Client: The target is a thioesterase superfamily protein from Burkholderiales.

Target sequence: MRGAHVSELIDNPTRAHVAAAVTAGRRDVLLDTNPASASLGAVLREGKPGELRLGFVAPLESTQGNGVVSGGTLASMLDLAMAMAMLSVLPPGRVCATINLSVNMLAAAKVGPLVATASVERVGRTVGFARASLFDASGERLVASATSALSVFDERPAP

Starting minibinder: MKLEIEEIAYRDGKKVYVFGELGEKVEVEDLKEFAIKELIELLREKGESEEEIEELLKNHDIAVDEIGENIFVYVQLEKNEIEFKIILEKLKEN

Co-folded model of the target and the binder:
């Protein structure tokens, strides 16, 4: 039997969902395993482990009254995209949490569809690094970009 | 290709077993075949019959990825109710 250390953990449903989708090469998979991704209309358009293309829908509630999506909402989309890319490579029982998020807001975005790309640059046992870009509905006009460091840790039952 | 096994993880439903800090050095020609062989050995150790193993592997998804010095092999079985993953590290050349 292999292993000097055997640990029994629980698996995170979002990690499992994303991992299954990218391992199978599925397209247009709804990412609705938690309220945050569901509220942003998150969809995995296509990808492979560590390299995702995502769709989002910026809701009317994300505007500041002028029809322009708030920078905080764009940052949330980028943060989620990078987290999903990390979850796509993490083994069962492992999850991640954002340590830092650096975002450049480059152009205004309107309510409705947006497209993101996210990639994992490095993943270790305790930390990973990712980047993402967010585009308008055409997929060509860069609206914002981001980098992130994420902690990687075991998911255990809550006390 | 000379590699070191860093970790093996196996999930059945929501329950996860992790075999970490392995450090076993292996020589691998086909990563996907290697991962399937390791999964079969694990299933045997868990008490699955050869017939059960054959049925489980009948429909599977498998992918390989390289990030930095690590190679990841992912296997999904039983409509994603069973997941197997091996993390390998490339051994440095002289």
């Amino acid at each position: 039997m292999r292993g000097a250390h055997v640990s029994e953990l629980i698996d995170n449903p979002t990690r499992a969902h994303v991992a299954a989708a990218v391992t199978a090469g599925r397209r247009d998979v709804l990412l609705d395993t938690n309220p945050a991704s569901a509220s942003l209309g998150a969809v995995l358009r296509e990808g492979k482990p560590g390299e995702l293309r995502l769709g989002f829908v910026a809701p009317l509630e994300s505007t500041q009254g002028n029809g322009v999506v708030s920078g905080g909402t764009l940052a949330s989309m980028l943060d989620l995209a990078m987290a999903m890319a990390m979850l796509s490579v993490l083994p069962p029982g492992r999850v991640c949490a954002t340590i830092n998020l650096s975002v450049n807001m480059l152009a205004a975005a309107k309510v409705g569809p947006l497209v993101a790309t996210a990639s994992v640059e490095r993943v270790g046992r305790t930390v990973g690094f990712a980047r993402a870009s967010l585009f308008d509905a055409s997929g060509e006009r860069l609206v914002a970009s981001a980098t992130s460091a994420l902690s990687v840790f075991d998911e255990r039952p809550a006390p | 290709m000379k590699l070191e096994i860093e970790e093996i993880a196996y999930r059945d439903g929501k329950k996860v077993y992790v075999f970490g800090e392995l450090g076993e050095k292996v020589e691998v020609e086909d990563l996907k075949e290697f991962a399937i062989k390791e999964l079969i050995e694990l299933l045997r150790e868990k008490g699955e019959s050869e017939e059960e193993i054959e049925e489980l592997l009948k429909n599977h998804d498998i992918a390989v990825d390289e990030i930095g010095e690590n190679i990841f092999v992912y296997v999904q079985l039983e409509k994603n109710e069973i997941e197997f993953k091996i993390i390998l590290e490339k051994l440095k050349e002289n």

Consultant: All structures and outcomes here are computed predictions, not laboratory measurements.

Client: What does the binder edit D65Y do?

Consultant: Predicted binding is about the same, so the starting design remains the current lead. On strand 4, aspartate touches target P49, while tyrosine also reaches G50 and V89. Binder I67 loses its contact with V89, which may cancel the gain.

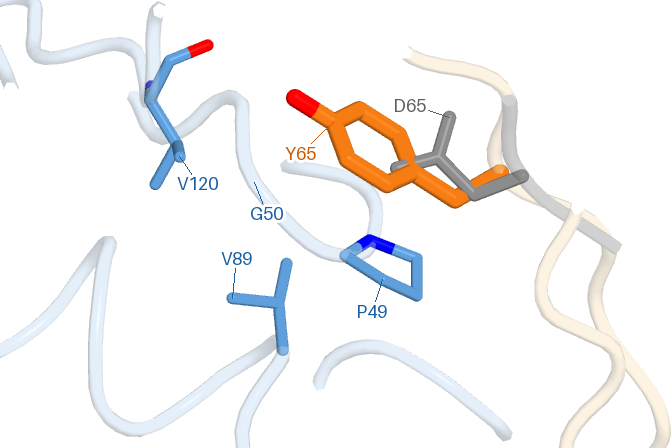
D65Y beside target P49, G50 and V89, with the old side chain gray, the new one orange and target residues blue. The close-ups each come from a single predicted structure, whose polar contacts are dashed; a bond that most other predictions lack is treated as absent in the text.

Client: And Y17K, on strand 2?

Consultant: Predicted binding is much stronger, and this mutant becomes the current lead. Tyrosine only grazes target S7 and E8, whereas lysine rests against V6. That small change in contacts doesn't explain so large a gain.

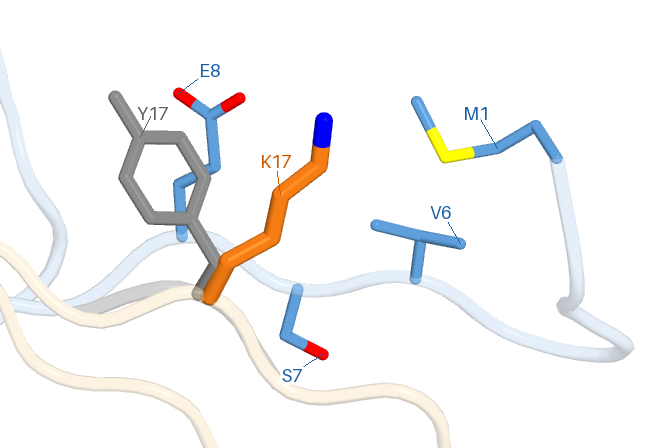
Y17K with target V6, S7 and E8.

Client: What about E45K with A63F?

Consultant: The pair is predicted to weaken binding. On the helix, position 45 loses a marginal contact with target M1. On strand 4, phenylalanine keeps alanine's contacts with target T23 and P49 and adds K48. Either the charge reversal or the added bulk could be responsible.

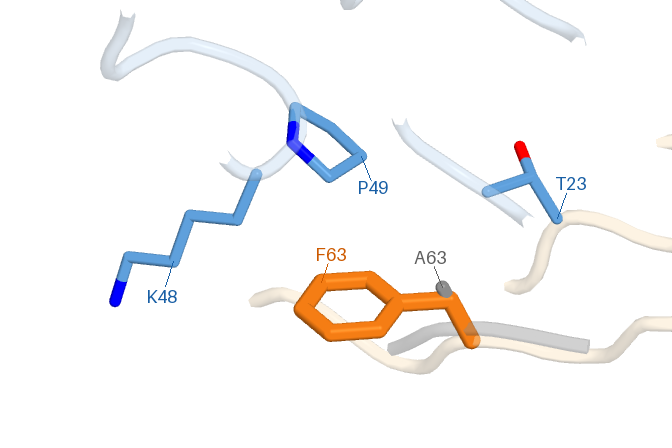
A63F with target T23, K48 and P49.

Client: How do K15M and E38V fare together?

Consultant: They are predicted to be very damaging. In the current lead, K15 on strand 2 brushes target L9 and I10, and E38 on the helix forms a salt bridge with target R2. The mutant has no reliable placement. Valine cannot make that bridge, a plausible cause, though neither edit is isolated.

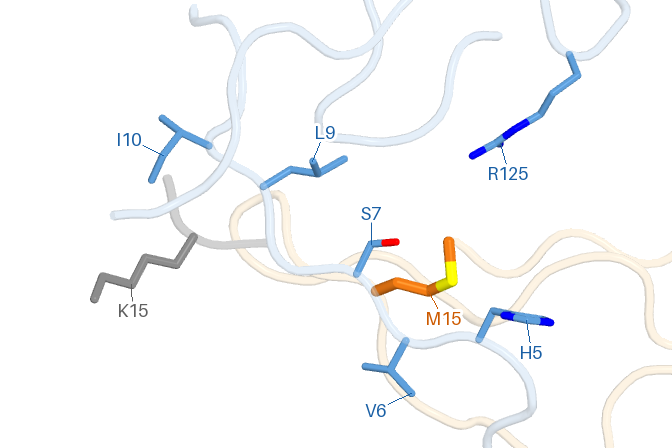
K15M overlaid on the earlier pose, near target S7, L9 and I10.

Client: What happens with Y74R, on strand 5?

Consultant: Predicted binding is much weaker. Tyrosine lies against target P49 and V89, and the mutant yields no dependable complex. In this design, a charged side chain may be poor cover for that nonpolar patch.

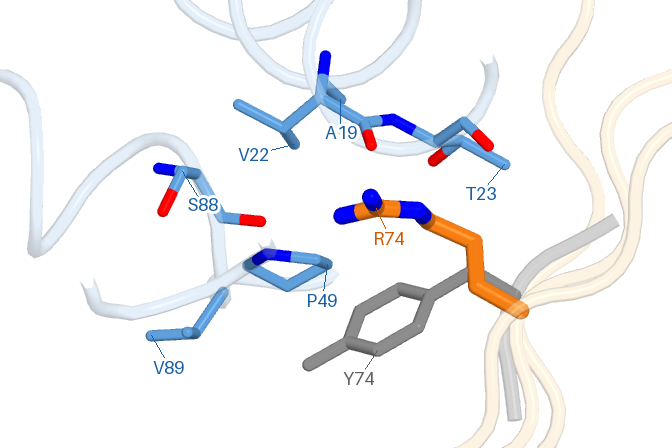
Y74R overlaid on the earlier pose, near target T23, P49 and V89.

Client: And G20N?

Consultant: It is predicted to weaken binding sharply. This strand 2 glycine makes a backbone hydrogen bond with target H5, extending the pairing between the two proteins' strands. With asparagine the binding arrangement is uncertain, perhaps because the pairing needs glycine's small size or backbone freedom.

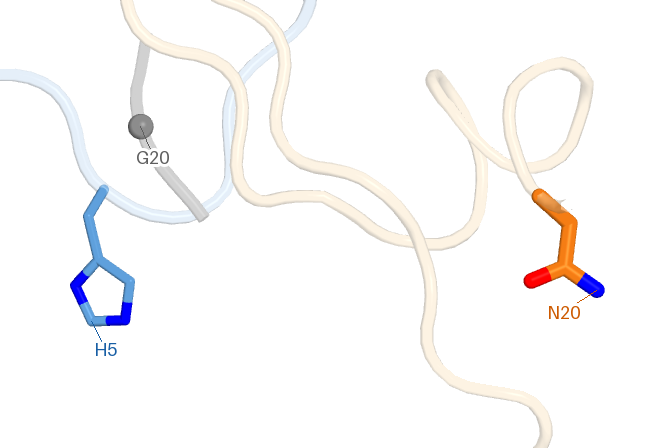
G20N overlaid on the earlier pose, beside target H5.

Client: What about I5R plus L22F?

Consultant: Predicted binding is far weaker. In the current lead, I5 on strand 1 skims target R2, and the loop residue L22 sits against it. The mutant cannot be placed with confidence. Arginine might repel R2, or phenylalanine might crowd it.

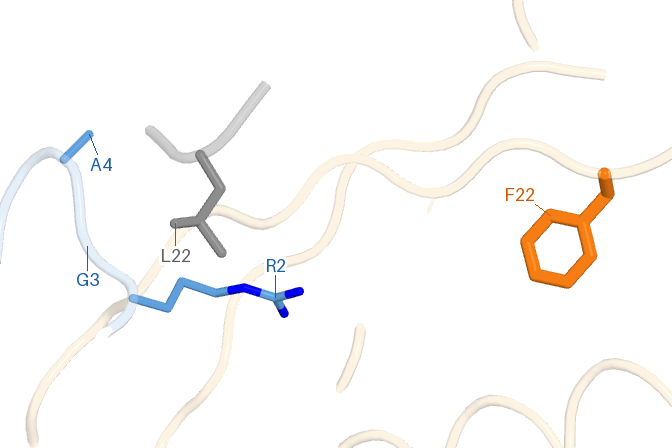
L22F overlaid on the earlier pose, near target R2, G3 and A4.

Client: And I5Y alone?

Consultant: That is also predicted to be very damaging, with no trustworthy pose. Isoleucine's slight contact with target R2 hardly explains this. Both mutants at this position fare badly, so I5 may help support the binder's own fold.

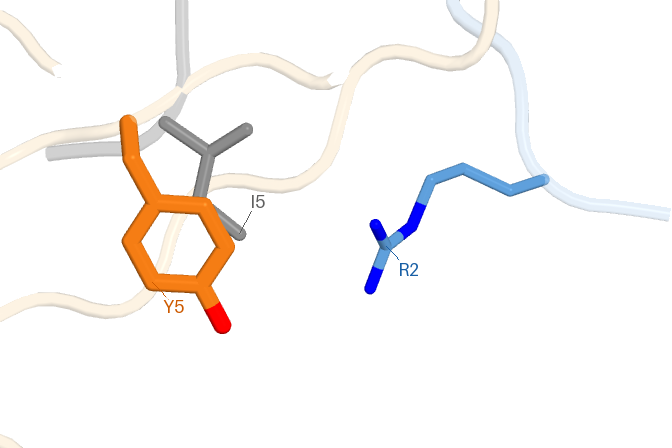
I5Y overlaid on the earlier pose, beside target R2.

Client: What does D65Y do alongside K85M?

Consultant: Together they are predicted to strengthen binding greatly, and both join Y17K in the current lead. Y65 keeps the contact with target P49, adds V89 and hydrogen-bonds to its backbone. On strand 6, methionine gives up lysine's bond to that backbone but stays against target P91, whose ring suits a nonpolar neighbor. D65Y makes little difference in the starting design, so K85M or the combination may matter, but no mutant isolates K85M.

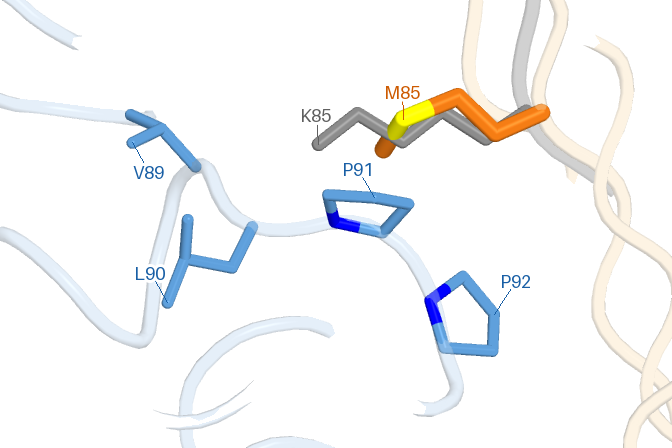
K85M with target V89, L90, P91 and P92.

Client: How about Q76V with M85L?

Consultant: Predicted binding is weaker. On strand 5, valine touches target A20 and T23 but loses glutamine's hydrogen bond to the A20 backbone. Leucine keeps target P91 and adds P92, while binder Y65 loses its bond to target V89. The extra packing may not repay those losses.

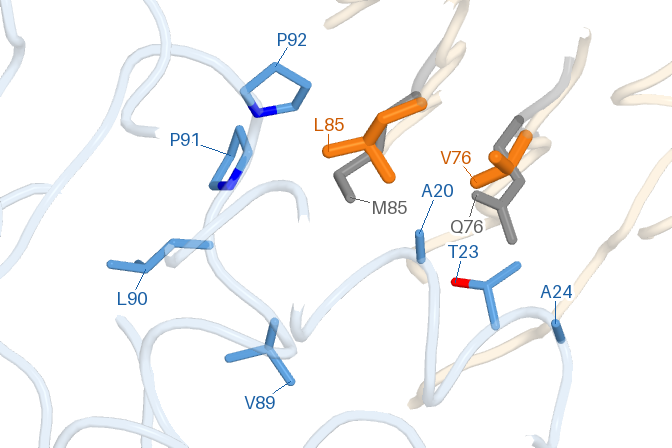
Q76V and M85L with target A20, T23, P91 and P92.

Client: And I62T with Q76W?

Consultant: This mutant is predicted to bind much more weakly. Threonine loses isoleucine's faint contact from strand 4 to target T23. Tryptophan still meets target A20, but without the hydrogen bond. Binder N80 also loses target A16 and A20, and binder D61 loses A24. The bulky ring may push this edge off the target helix, though I62T could contribute.

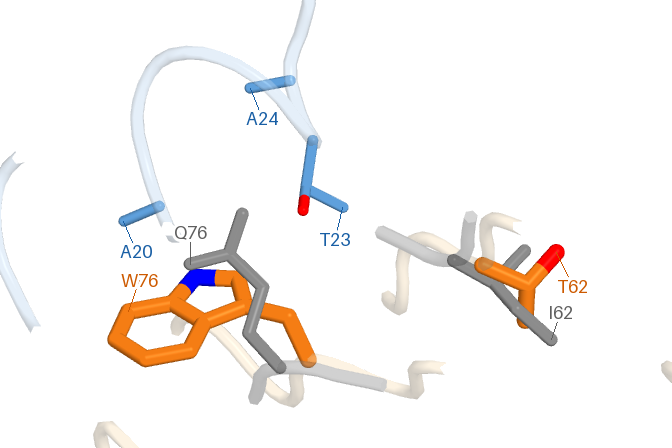
Q76W and I62T with target A20, T23 and A24.

Client: What does N80W do?

Consultant: It is predicted to weaken binding severely. The loop asparagine hydrogen-bonds to the backbone of target A16 and touches A20. Tryptophan makes no lasting contact and the binder sits differently, suggesting that the ring doesn't fit there.

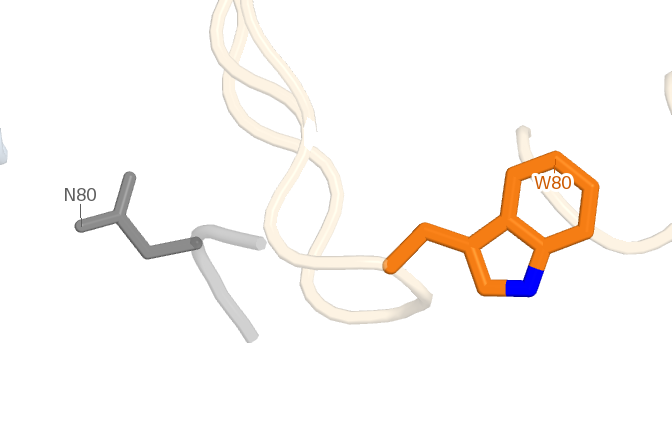
N80W, with the old binder overlaid on the new pose.

Client: What about E7M and I62A?

Consultant: Predicted binding is much weaker. E7 on strand 1 loses its salt bridge with target R94, position 62 loses its light touch on target T23, and the pose shifts. The bridge may matter, but both mutants that replace I62 fare badly, so a structural role for isoleucine is also possible.

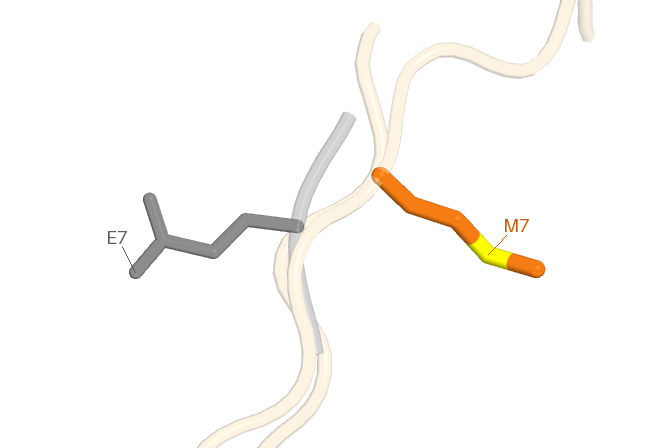
E7M, with the old binder overlaid on the new pose.

Client: And N80E?

Consultant: It is predicted to be tolerated, with no clear gain, so the current lead keeps N80. Glutamate still touches target A20 and trades the A16 hydrogen bond for a salt bridge with target R26, apparently an even exchange.

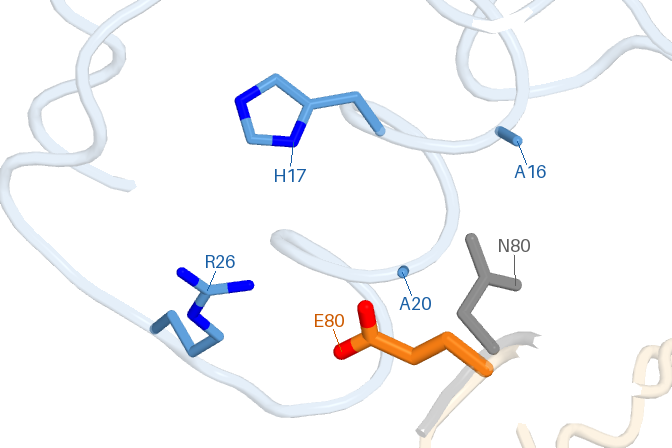
N80E with target A16, A20 and R26.

Client: What does Y74R do in the current lead?

Consultant: Here it is predicted to be advantageous, and it is kept. Y74 now lies against target A19 and T23. Arginine retains both contacts and hydrogen-bonds to target T23 and the backbones of S88 and L90, despite the like charge of target R15 nearby. Only D65Y and K85M separate this mutant from the earlier Y74R. Plausibly, Y65 now covers target P49 and V89, freeing position 74 for polar contacts.

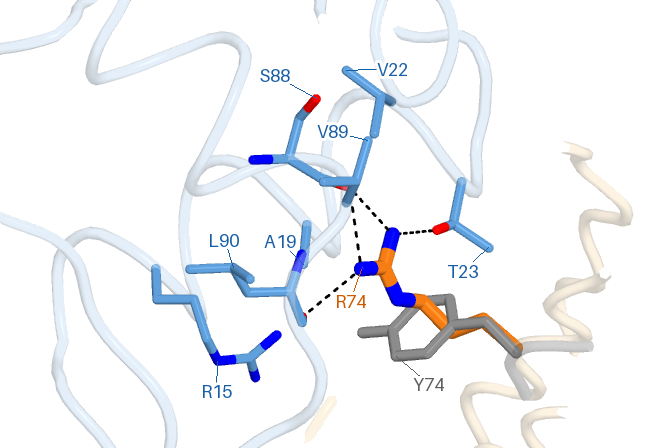
Y74R with target R15, A19, T23, S88 and L90.

Client: Which design ranks best overall?

Consultant: The one carrying Y17K, D65Y, Y74R and K85M, with predicted binding much stronger than the start's: MKLEIEEIAYRDGKKVKVFGELGEKVEVEDLKEFAIKELIELLREKGESEEEIEELLKNHDIAVYEIGENIFVRVQLEKNEIEFMIILEKLKEN

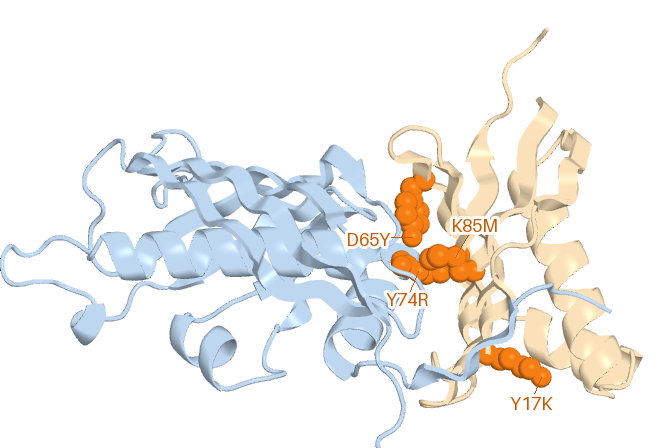
The final complex, with the target pale blue, the binder pale orange and side chains that differ from the start as orange spheres.

Client: So what does this target want from a binder?

Consultant: The predictions favor backbone pairing from binder K14, V16, V18 and G20 to target D11, L9, S7 and H5, with glycine at 20 and lysine rather than tyrosine at 17. Acidic side chains meet the target's arginines: binder E24 and E38 pair with R2, E7 with R94, and E83 with R15.

They also favor nonpolar cover, with binder Y65 on target P49 and V89, binder I67 and F72 on target V123, and binder M85 and I87 on target P91. Facing the target helix, they prefer polar residues: glutamine at 76, asparagine or glutamate at 80, and arginine at 74 once Y65 and M85 are present.

They argue against G20N, I5Y, N80W, and Y74R without that support. Less certainly, because the edits come in pairs, they discourage removing the E7 or E38 salt bridges, shrinking I62, or adding aromatic bulk at binder positions 22, 63 or 76.